# Tuning an antibody against KhpA

The target is the bacterial RNA-binding protein KhpA.

Target sequence: MAVTDAVELIVKMLVKYPEDVGIQVNSFEPEEEDLSQLDISLQVHPDDRGRVIGRRGKTINALRTVIKAAAVKSQQRINIEVLDN

Starting Fv, numbered sequentially along each chain: VH: EVQLVESGAEVKKPGASVKVSCKASGYTFTKYLIHWVRQAPGQRLEWMGWIHPKNDKKKYSQKFQDRVTITRDTSASTAYMELSSLRSEDTAIYYCAREFRQEIIFGGKRTLEYEIYWGQGTLVTVSS VL: QSALTQPASVSGSPGQSITISCTGTSSDVGKLKYVSWFQQHPGKAPKLMLYDVTKRQSGVSSRFSGSKSGNTASLTISGLQAEDEADYYCSSLPASYIWVFGGGTKLTVL

Backbone model:
Amino acid sequence: MAVTDAVELIVKMLVKYPEDVGIQVNSFEPEEEDLSQLDISLQVHPDDRGRVIGRRGKTINALRTVIKAAAVKSQQRINIEVLDN
Amino acid sequence: EVQLVESGAEVKKPGASVKVSCKASGYTFTKYLIHWVRQAPGQRLEWMGWIHPKNDKKKYSQKFQDRVTITRDTSASTAYMELSSLRSEDTAIYYCAREFRQEIIFGGKRTLEYEIYWGQGTLVTVSS
Amino acid sequence: QSALTQPASVSGSPGQSITISCTGTSSDVGKLKYVSWFQQHPGKAPKLMLYDVTKRQSGVSSRFSGSKSGNTASLTISGLQAEDEADYYCSSLPASYIWVFGGGTKLTVL
């Protein structure tokens, strides 16, 4: 399961409108031993932004923590943000 | 709209340096590579290097690595290319170009968006 | 040091199909994994036409198609039109690596 599949699954479970979940993925993959970089931007229904972010950002930070832990095996640096509308 | 606006044309003497700016707007400047590519009159496109604005990582063409410096100012959303020890064969149009590559995952489908957005080009003329 | 070879020129008549080749000459470039094609009219910046060998950029006519075989990528333009007269460049652009351009091909529409 790719890291992006895990992000999609978890976010869809958090929201009221899973059909509106979109994910934008930008990668930077250096040819040398540097870690590849994966920037993930989440698009959700406006009413779901608060559910994904959580009080004081606790929910989005928990997501970041879990995904970053899963990405250690794949040697990736992960950034996750929720898009504004 | 995405825009890359380069600084104006320059006339330089041999031995001088030139610094061309590329101001980006309409997107998140730090997310995407900026390339510098030049084209002498009637000649092929020549890649000079790229910079990743978020982390300041850079790669230079072997041909230019001793004379080119690529930098950026994230607060101004601007990339710069400086070429030193100018010679007449450095007369060219200098382009900045933003490489946009983004995978979109929506409704279980994965699509790729890809684009190269070019600045308008900066003519640098090197003559005595 | 250029590892991508293109014919210097190619010509065709309106309505015909033409093909422009792009041949890699080293193992790194010969993989042709990230081939893009650019169209450049005089005095203009290059315009991306195809990427990843076969994929057309948004707004590009289906008359433009790409393929590869071995170390050679090809741009085919069907139904040739006067506005297609331009210079065409192939390139190999790994996402975070060296950007290599072919020498360019001048397309003349007779």

Every structure and outcome here is a model's prediction, untested by experiment.

## 1. VH F100->K

VH F100, in CDR-H3, has no stable contact with the target. The F100->K variant is predicted to gain affinity and becomes the incumbent, the design that further mutations build on and are compared with.

The lysine finds no lasting partner either, so its effect is probably indirect. VH K31 and Q102 gain hydrogen bonds to target Q24, while VH Y32 and R101 loosen their hold on target N26.

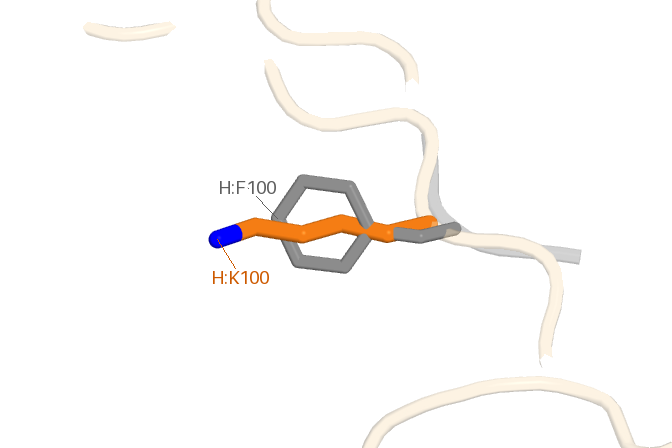
VH F100->K, with the old side chain gray and the new one orange; target residues, blue in close-ups, are too distant to appear here. Each close-up shows one of several predicted models, with close polar atoms joined by dashes; the discussion ignores those that don't recur across predictions.

## 2. VH E103->I/F106->L

In CDR-H3, VH E103 pairs backbone to backbone with target V25, and VH F106 rests against target D20 and V21. Relative to the incumbent, predicted affinity is sharply lowered.

No reliable bound structure emerges, so contacts cannot explain the loss or assign it to either mutation.

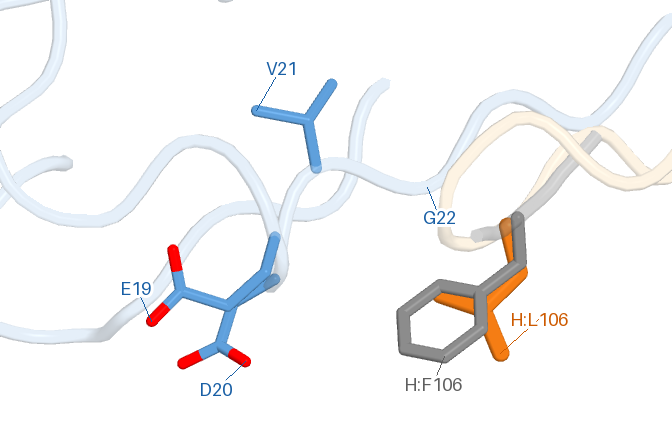
VH F106->L beside target E19, D20, V21 and G22.

## 3. VH K57->Y

VH K57, in CDR-H2, forms a salt bridge with target D34. After K57->Y, modelled affinity is about the same, and the incumbent stays.

The tyrosine lies against target L35, and VL Y97 meets target P30, while VH K59 loses its salt bridge with target E31. New packing seems to roughly repay the lost charge pairs.

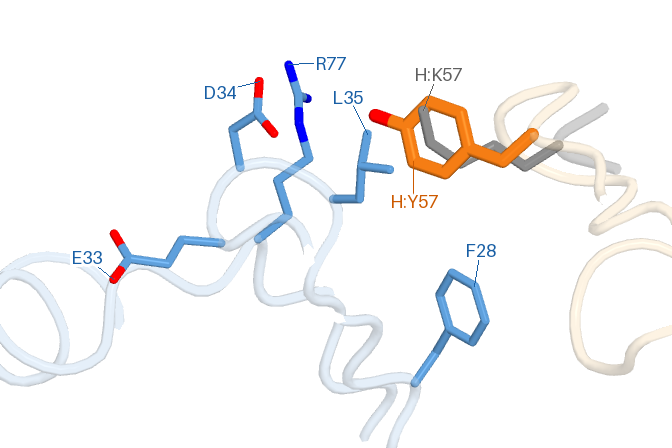
VH K57->Y near target F28, D34 and L35.

## 4. VH K57->R/R101->E

VH K57 again starts paired with target D34, while VH R101 in CDR-H3 only grazes target V25 and N26. These mutations are expected to leave binding neither tighter nor looser, and are not kept.

Arginine preserves the salt bridge and adds contact with target F28. VH E101 makes a backbone hydrogen bond to target N26. Neither addition brings a clear net benefit.

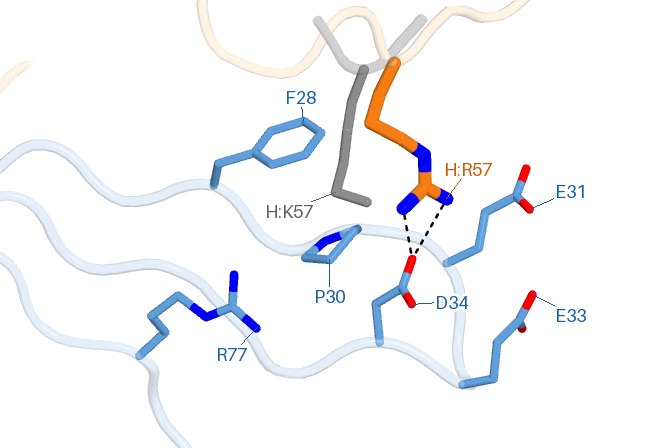
VH K57->R near target F28, P30 and D34.

## 5. VH Y32->L/I105->V

VH Y32 in CDR-H1 brushes target N26. VH I105 in CDR-H3 holds target I23 through both a backbone hydrogen bond and side-chain packing. This variant loses a great deal of predicted affinity and is dropped.

VH L32 still brushes target N26. Valine keeps the backbone bond but loses the packing, and VH K31 and Q102 lose their hydrogen bonds to target Q24. One carbon shorter than isoleucine, valine may lack the necessary reach, although Y32->L could contribute.

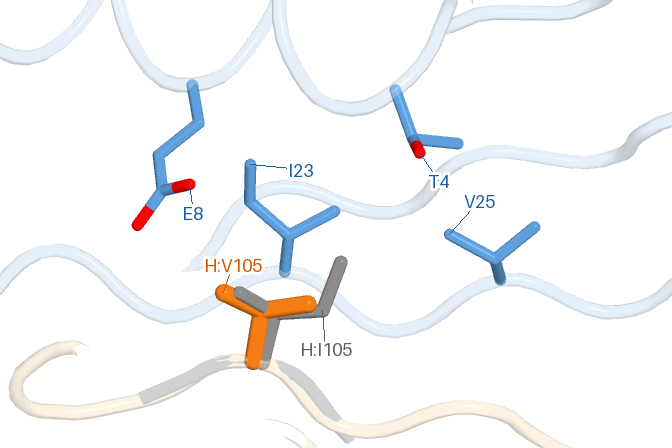
VH I105->V among target T4, E8, I23 and V25.

## 6. VH I104->Y/R110->D

Consider two mutations in CDR-H3. VH I104 sits against target Q24, while VH R110 hydrogen-bonds to target T4 and forms a salt bridge with target D5. Computed affinity falls far below the incumbent's.

The model cannot place this variant with confidence. An aspartate facing target D5 would plausibly be repelled, but the bulkier tyrosine may also be responsible.

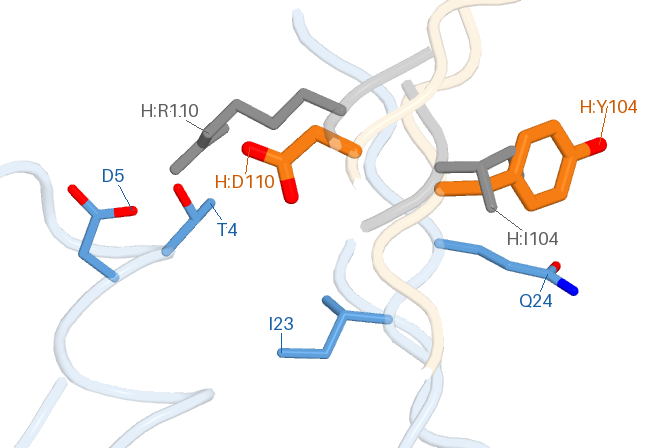
VH I104->Y/R110->D with target T4, D5, I23 and Q24.

## 7. VH L33->Y/VH K54->E/VL A95->L

VH L33 in CDR-H1 lightly touches target F28, VH K54 in CDR-H2 forms a salt bridge with target D39, and VL A95 in CDR-L3 has no regular partner. After these mutations, predicted affinity is lower, so the incumbent remains.

VH Y33 packs against target F28, and VL L95 skims target E29. However, VH W50 loses contact with target F28, and VH N55 loses its hydrogen bond to target Q37. VH E54 puts a negative charge beside target D39, a likely cost that this variant does not isolate.

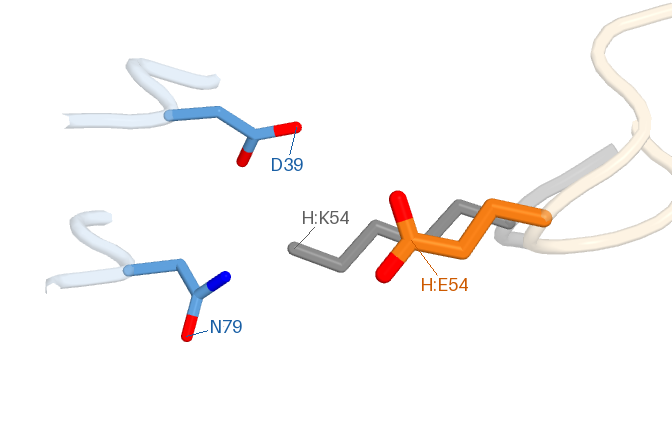
VH K54->E with target D39 and N79.

## 8. VH K31->N/I105->W

VH K31 in CDR-H1 hydrogen-bonds to target Q24 and leans on target N26, while VH I105 holds target I23. The mutations are predicted to make a far looser binder and are discarded.

There is no dependable pose to inspect. Tryptophan may be too large for this spot, and asparagine too short to reach target Q24.

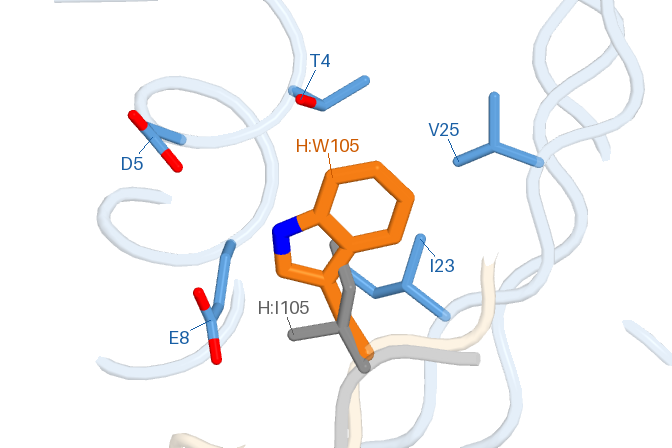
VH I105->W among target T4, E8, I23 and V25.

## 9. VH G107->R

VH G107, in CDR-H3, makes no persistent target contact. The G107->R variant keeps roughly the same predicted affinity and is not adopted.

Arginine hydrogen-bonds to the backbone of target E19 and forms a salt bridge with target D20. The cost of shedding water and ordering a long side chain may offset these gains.

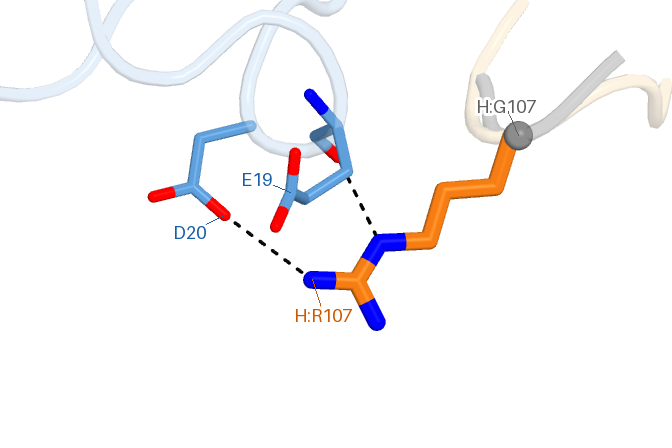
VH G107->R beside target E19 and D20.

## 10. VH L33->F/I104->D

VH L33 sits at the edge of target F28, and VH I104 packs against target Q24. Relative to the incumbent, modelled affinity is greatly lowered.

The complex is too uncertain to read contacts from. Replacing a nonpolar packing residue with a short, charged one could be costly, but the phenylalanine cannot be ruled out.

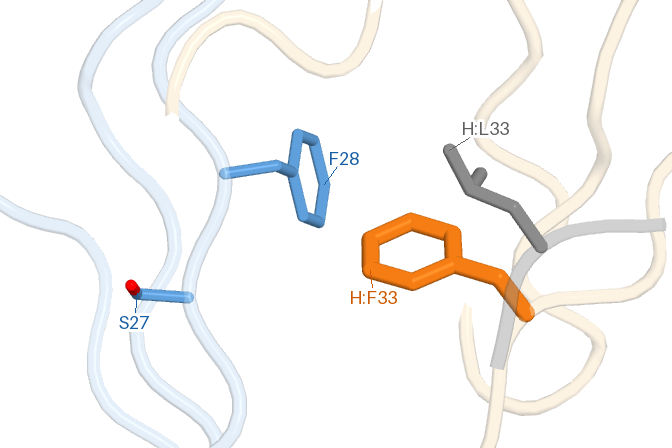
VH L33->F beside target S27 and F28.

## 11. VH I105->L

Here VH I105, the partner of target I23, changes alone. After I105->L, computed affinity is essentially the same, and isoleucine stays.

Leucine retains both the backbone bond and the packing with target I23. It also reaches target T4 and E8, while VH R110 loses its hydrogen bond to that threonine. The site appears to accept either aliphatic side chain of this size.

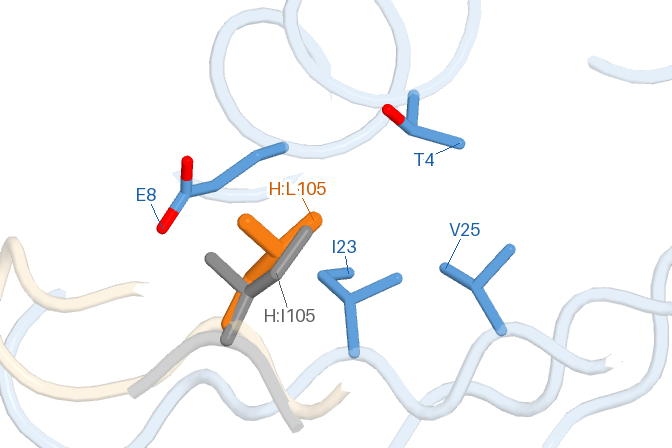
VH I105->L among target T4, E8, I23 and V25.

## 12. VH L33->Y/E103->N

VH L33 just reaches target F28, and VH E103 pairs with the backbone of target V25. Together, the mutations are expected to make binding much looser, and neither is kept.

The backbone pairing survives, VH Y33 packs against target F28, and VH F106 gains contact with target G22. VH N55 loses its bond to target Q37, which hardly explains so large a drop. That bond also disappears in variant 7, hinting that VH Y33 disturbs CDR-H2.

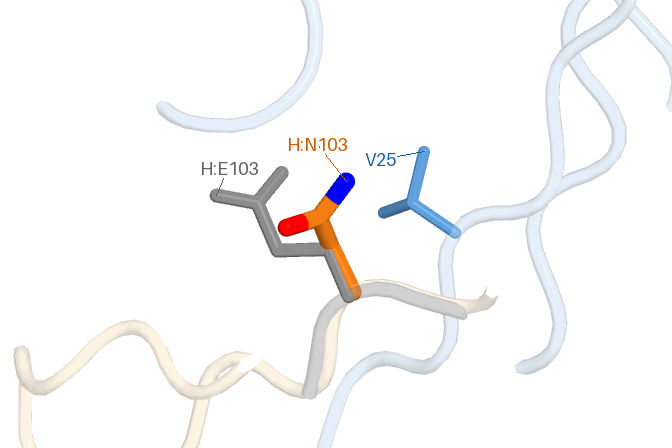
VH E103->N beside target V25.

## 13. VH N55->Y/K57->Y

In CDR-H2, VH N55 hydrogen-bonds to target Q37, and VH K57 pairs with target D34. This variant gains predicted affinity and becomes the incumbent.

VH Y55 packs against target F28, Q37 and D39, hydrogen-bonding to the latter two. VH Y57 rests on target F28 and P30, and VL Y97 bonds to the backbone of target S27. VH W50 loses its packing on target F28, and VH K54 its salt bridge with target D39.

Since K57->Y alone is neutral, the gain likely depends on N55->Y, by itself or with its neighbor. Tyrosine supplies a broad packing surface while still offering hydrogen bonds.

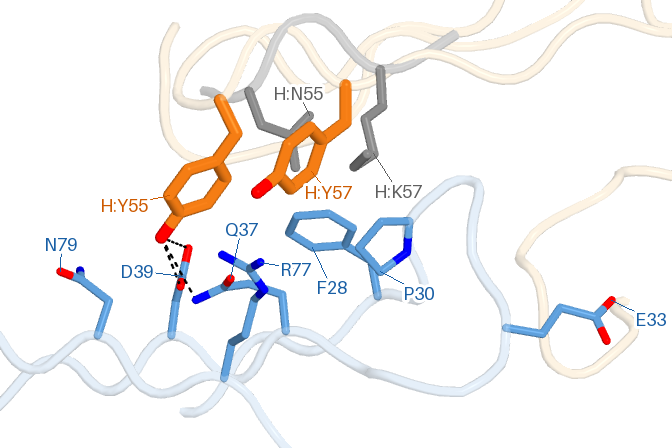
VH N55->Y/K57->Y with target F28, P30, Q37 and D39.

## 14. VH I105->V/G107->F

In the new incumbent, VH I105 still holds target I23, and VH G107 grazes target V21. With both mutated, predicted affinity is steeply lowered, and the variant is set aside.

Phenylalanine lies against target E19. Valine again keeps the backbone bond without the packing, and VH Q102 again loses its bond to target Q24. The echo of variant 5 points toward valine, though it is never tested alone.

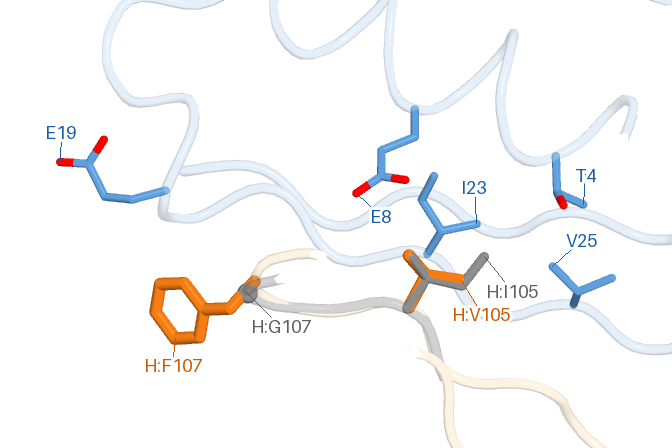
VH I105->V/G107->F with target E19, I23 and V25.

## 15. VH Y55->N/VL Q57->P/VL Y97->N

VH Y55 engages target F28, Q37 and D39. VL Y97 in CDR-L3 touches target F28 and bonds to the backbone of target S27, while VL Q57 in CDR-L2 has no stable contact. After these mutations, modelled affinity is lower, and the incumbent stands.

VH N55 barely reaches target Q37, VL N97 only skims target E29 and P30, and the proline finds no partner. VH W50 regains target F28, but probably cannot make up for two missing rings.

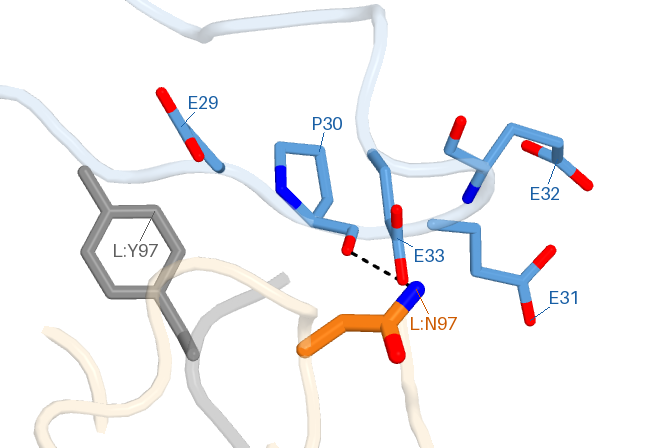
VL Y97->N near target E29 and P30, with the old binder laid onto the new pose.

## 16. VH Y57->F/VH G107->R/VL L93->T

VH Y57 rests on target F28 and P30, VH G107 grazes target V21, and VL L93 in CDR-L3 has no lasting contact. These mutations are predicted to make a tighter binder, and all are kept.

VH F57 packs against target F28 and L35. VH R107 again bonds to the backbone of target E19 and pairs with target D20, while VL T93 stays unengaged. VH L33 and W50 close onto target F28, and VH K54 recovers its salt bridge with target D39, though VL Y97 loses its bond to target S27.

Fuller packing around target F28 may explain the gain, but no single mutation can claim it. G107->R alone is neutral in the earlier incumbent.

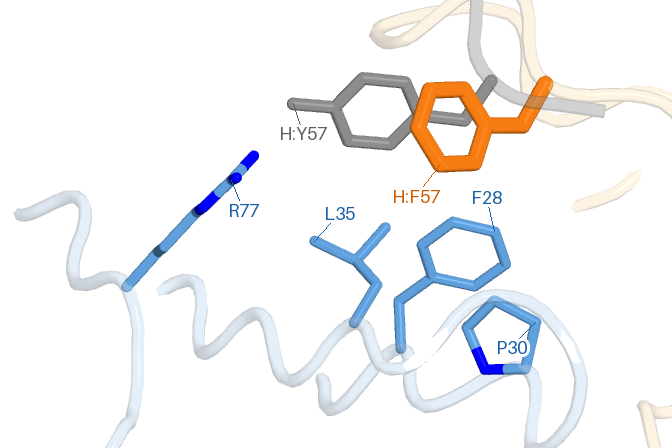
VH Y57->F with target F28, P30 and L35.

## What KhpA wants from a binder

Variant 16 is the best design overall, with predicted binding far better than the start. It carries VH N55->Y/K57->F/F100->K/G107->R and VL L93->T.

Final sequence: VH: EVQLVESGAEVKKPGASVKVSCKASGYTFTKYLIHWVRQAPGQRLEWMGWIHPKYDFKKYSQKFQDRVTITRDTSASTAYMELSSLRSEDTAIYYCAREKRQEIIFRGKRTLEYEIYWGQGTLVTVSS VL: QSALTQPASVSGSPGQSITISCTGTSSDVGKLKYVSWFQQHPGKAPKLMLYDVTKRQSGVSSRFSGSKSGNTASLTISGLQAEDEADYYCSSTPASYIWVFGGGTKLTVL

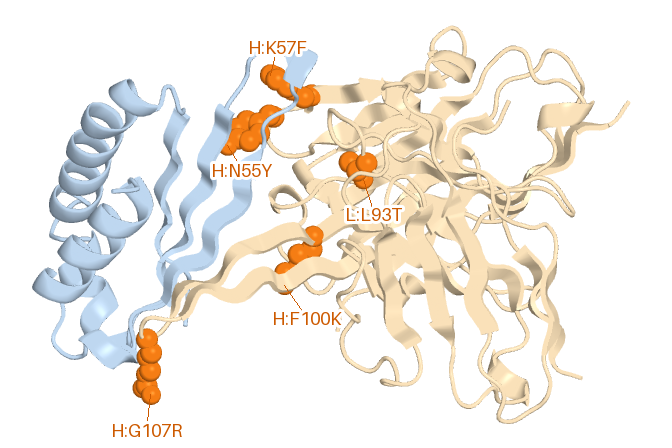
The final complex, with the target pale blue, the binder pale orange and side chains that differ from the start as orange spheres.

The predictions favor a CDR-H3 that pairs with the target's strand, with the backbones of VH E103 and I105 bonded to target V25 and I23. Backbone pairing alone seems insufficient: VH 105 does best as isoleucine or leucine, and variants carrying valine or tryptophan fare badly. So do those replacing VH E103 or I104, though always alongside another mutation. Lysine is preferred to phenylalanine at VH 100, perhaps because it helps VH K31 and Q102 bond to target Q24.

Around target F28, the predictions favor aromatic packing from VH W50, H52, Y55 and F57 and VL Y97, with VH Y55 also hydrogen-bonding to target Q37 and D39. VH 57 tolerates both basic and aromatic residues. Leucine looks safest at VH 33, where every variant with a ring loses predicted affinity, although none isolates that change.

Finally, the predictions favor keeping basic VH K54 and R110 opposite target D39 and D5, and avoiding acids at those positions. VH R107 suits target D20, but an added salt bridge does not by itself guarantee higher predicted affinity.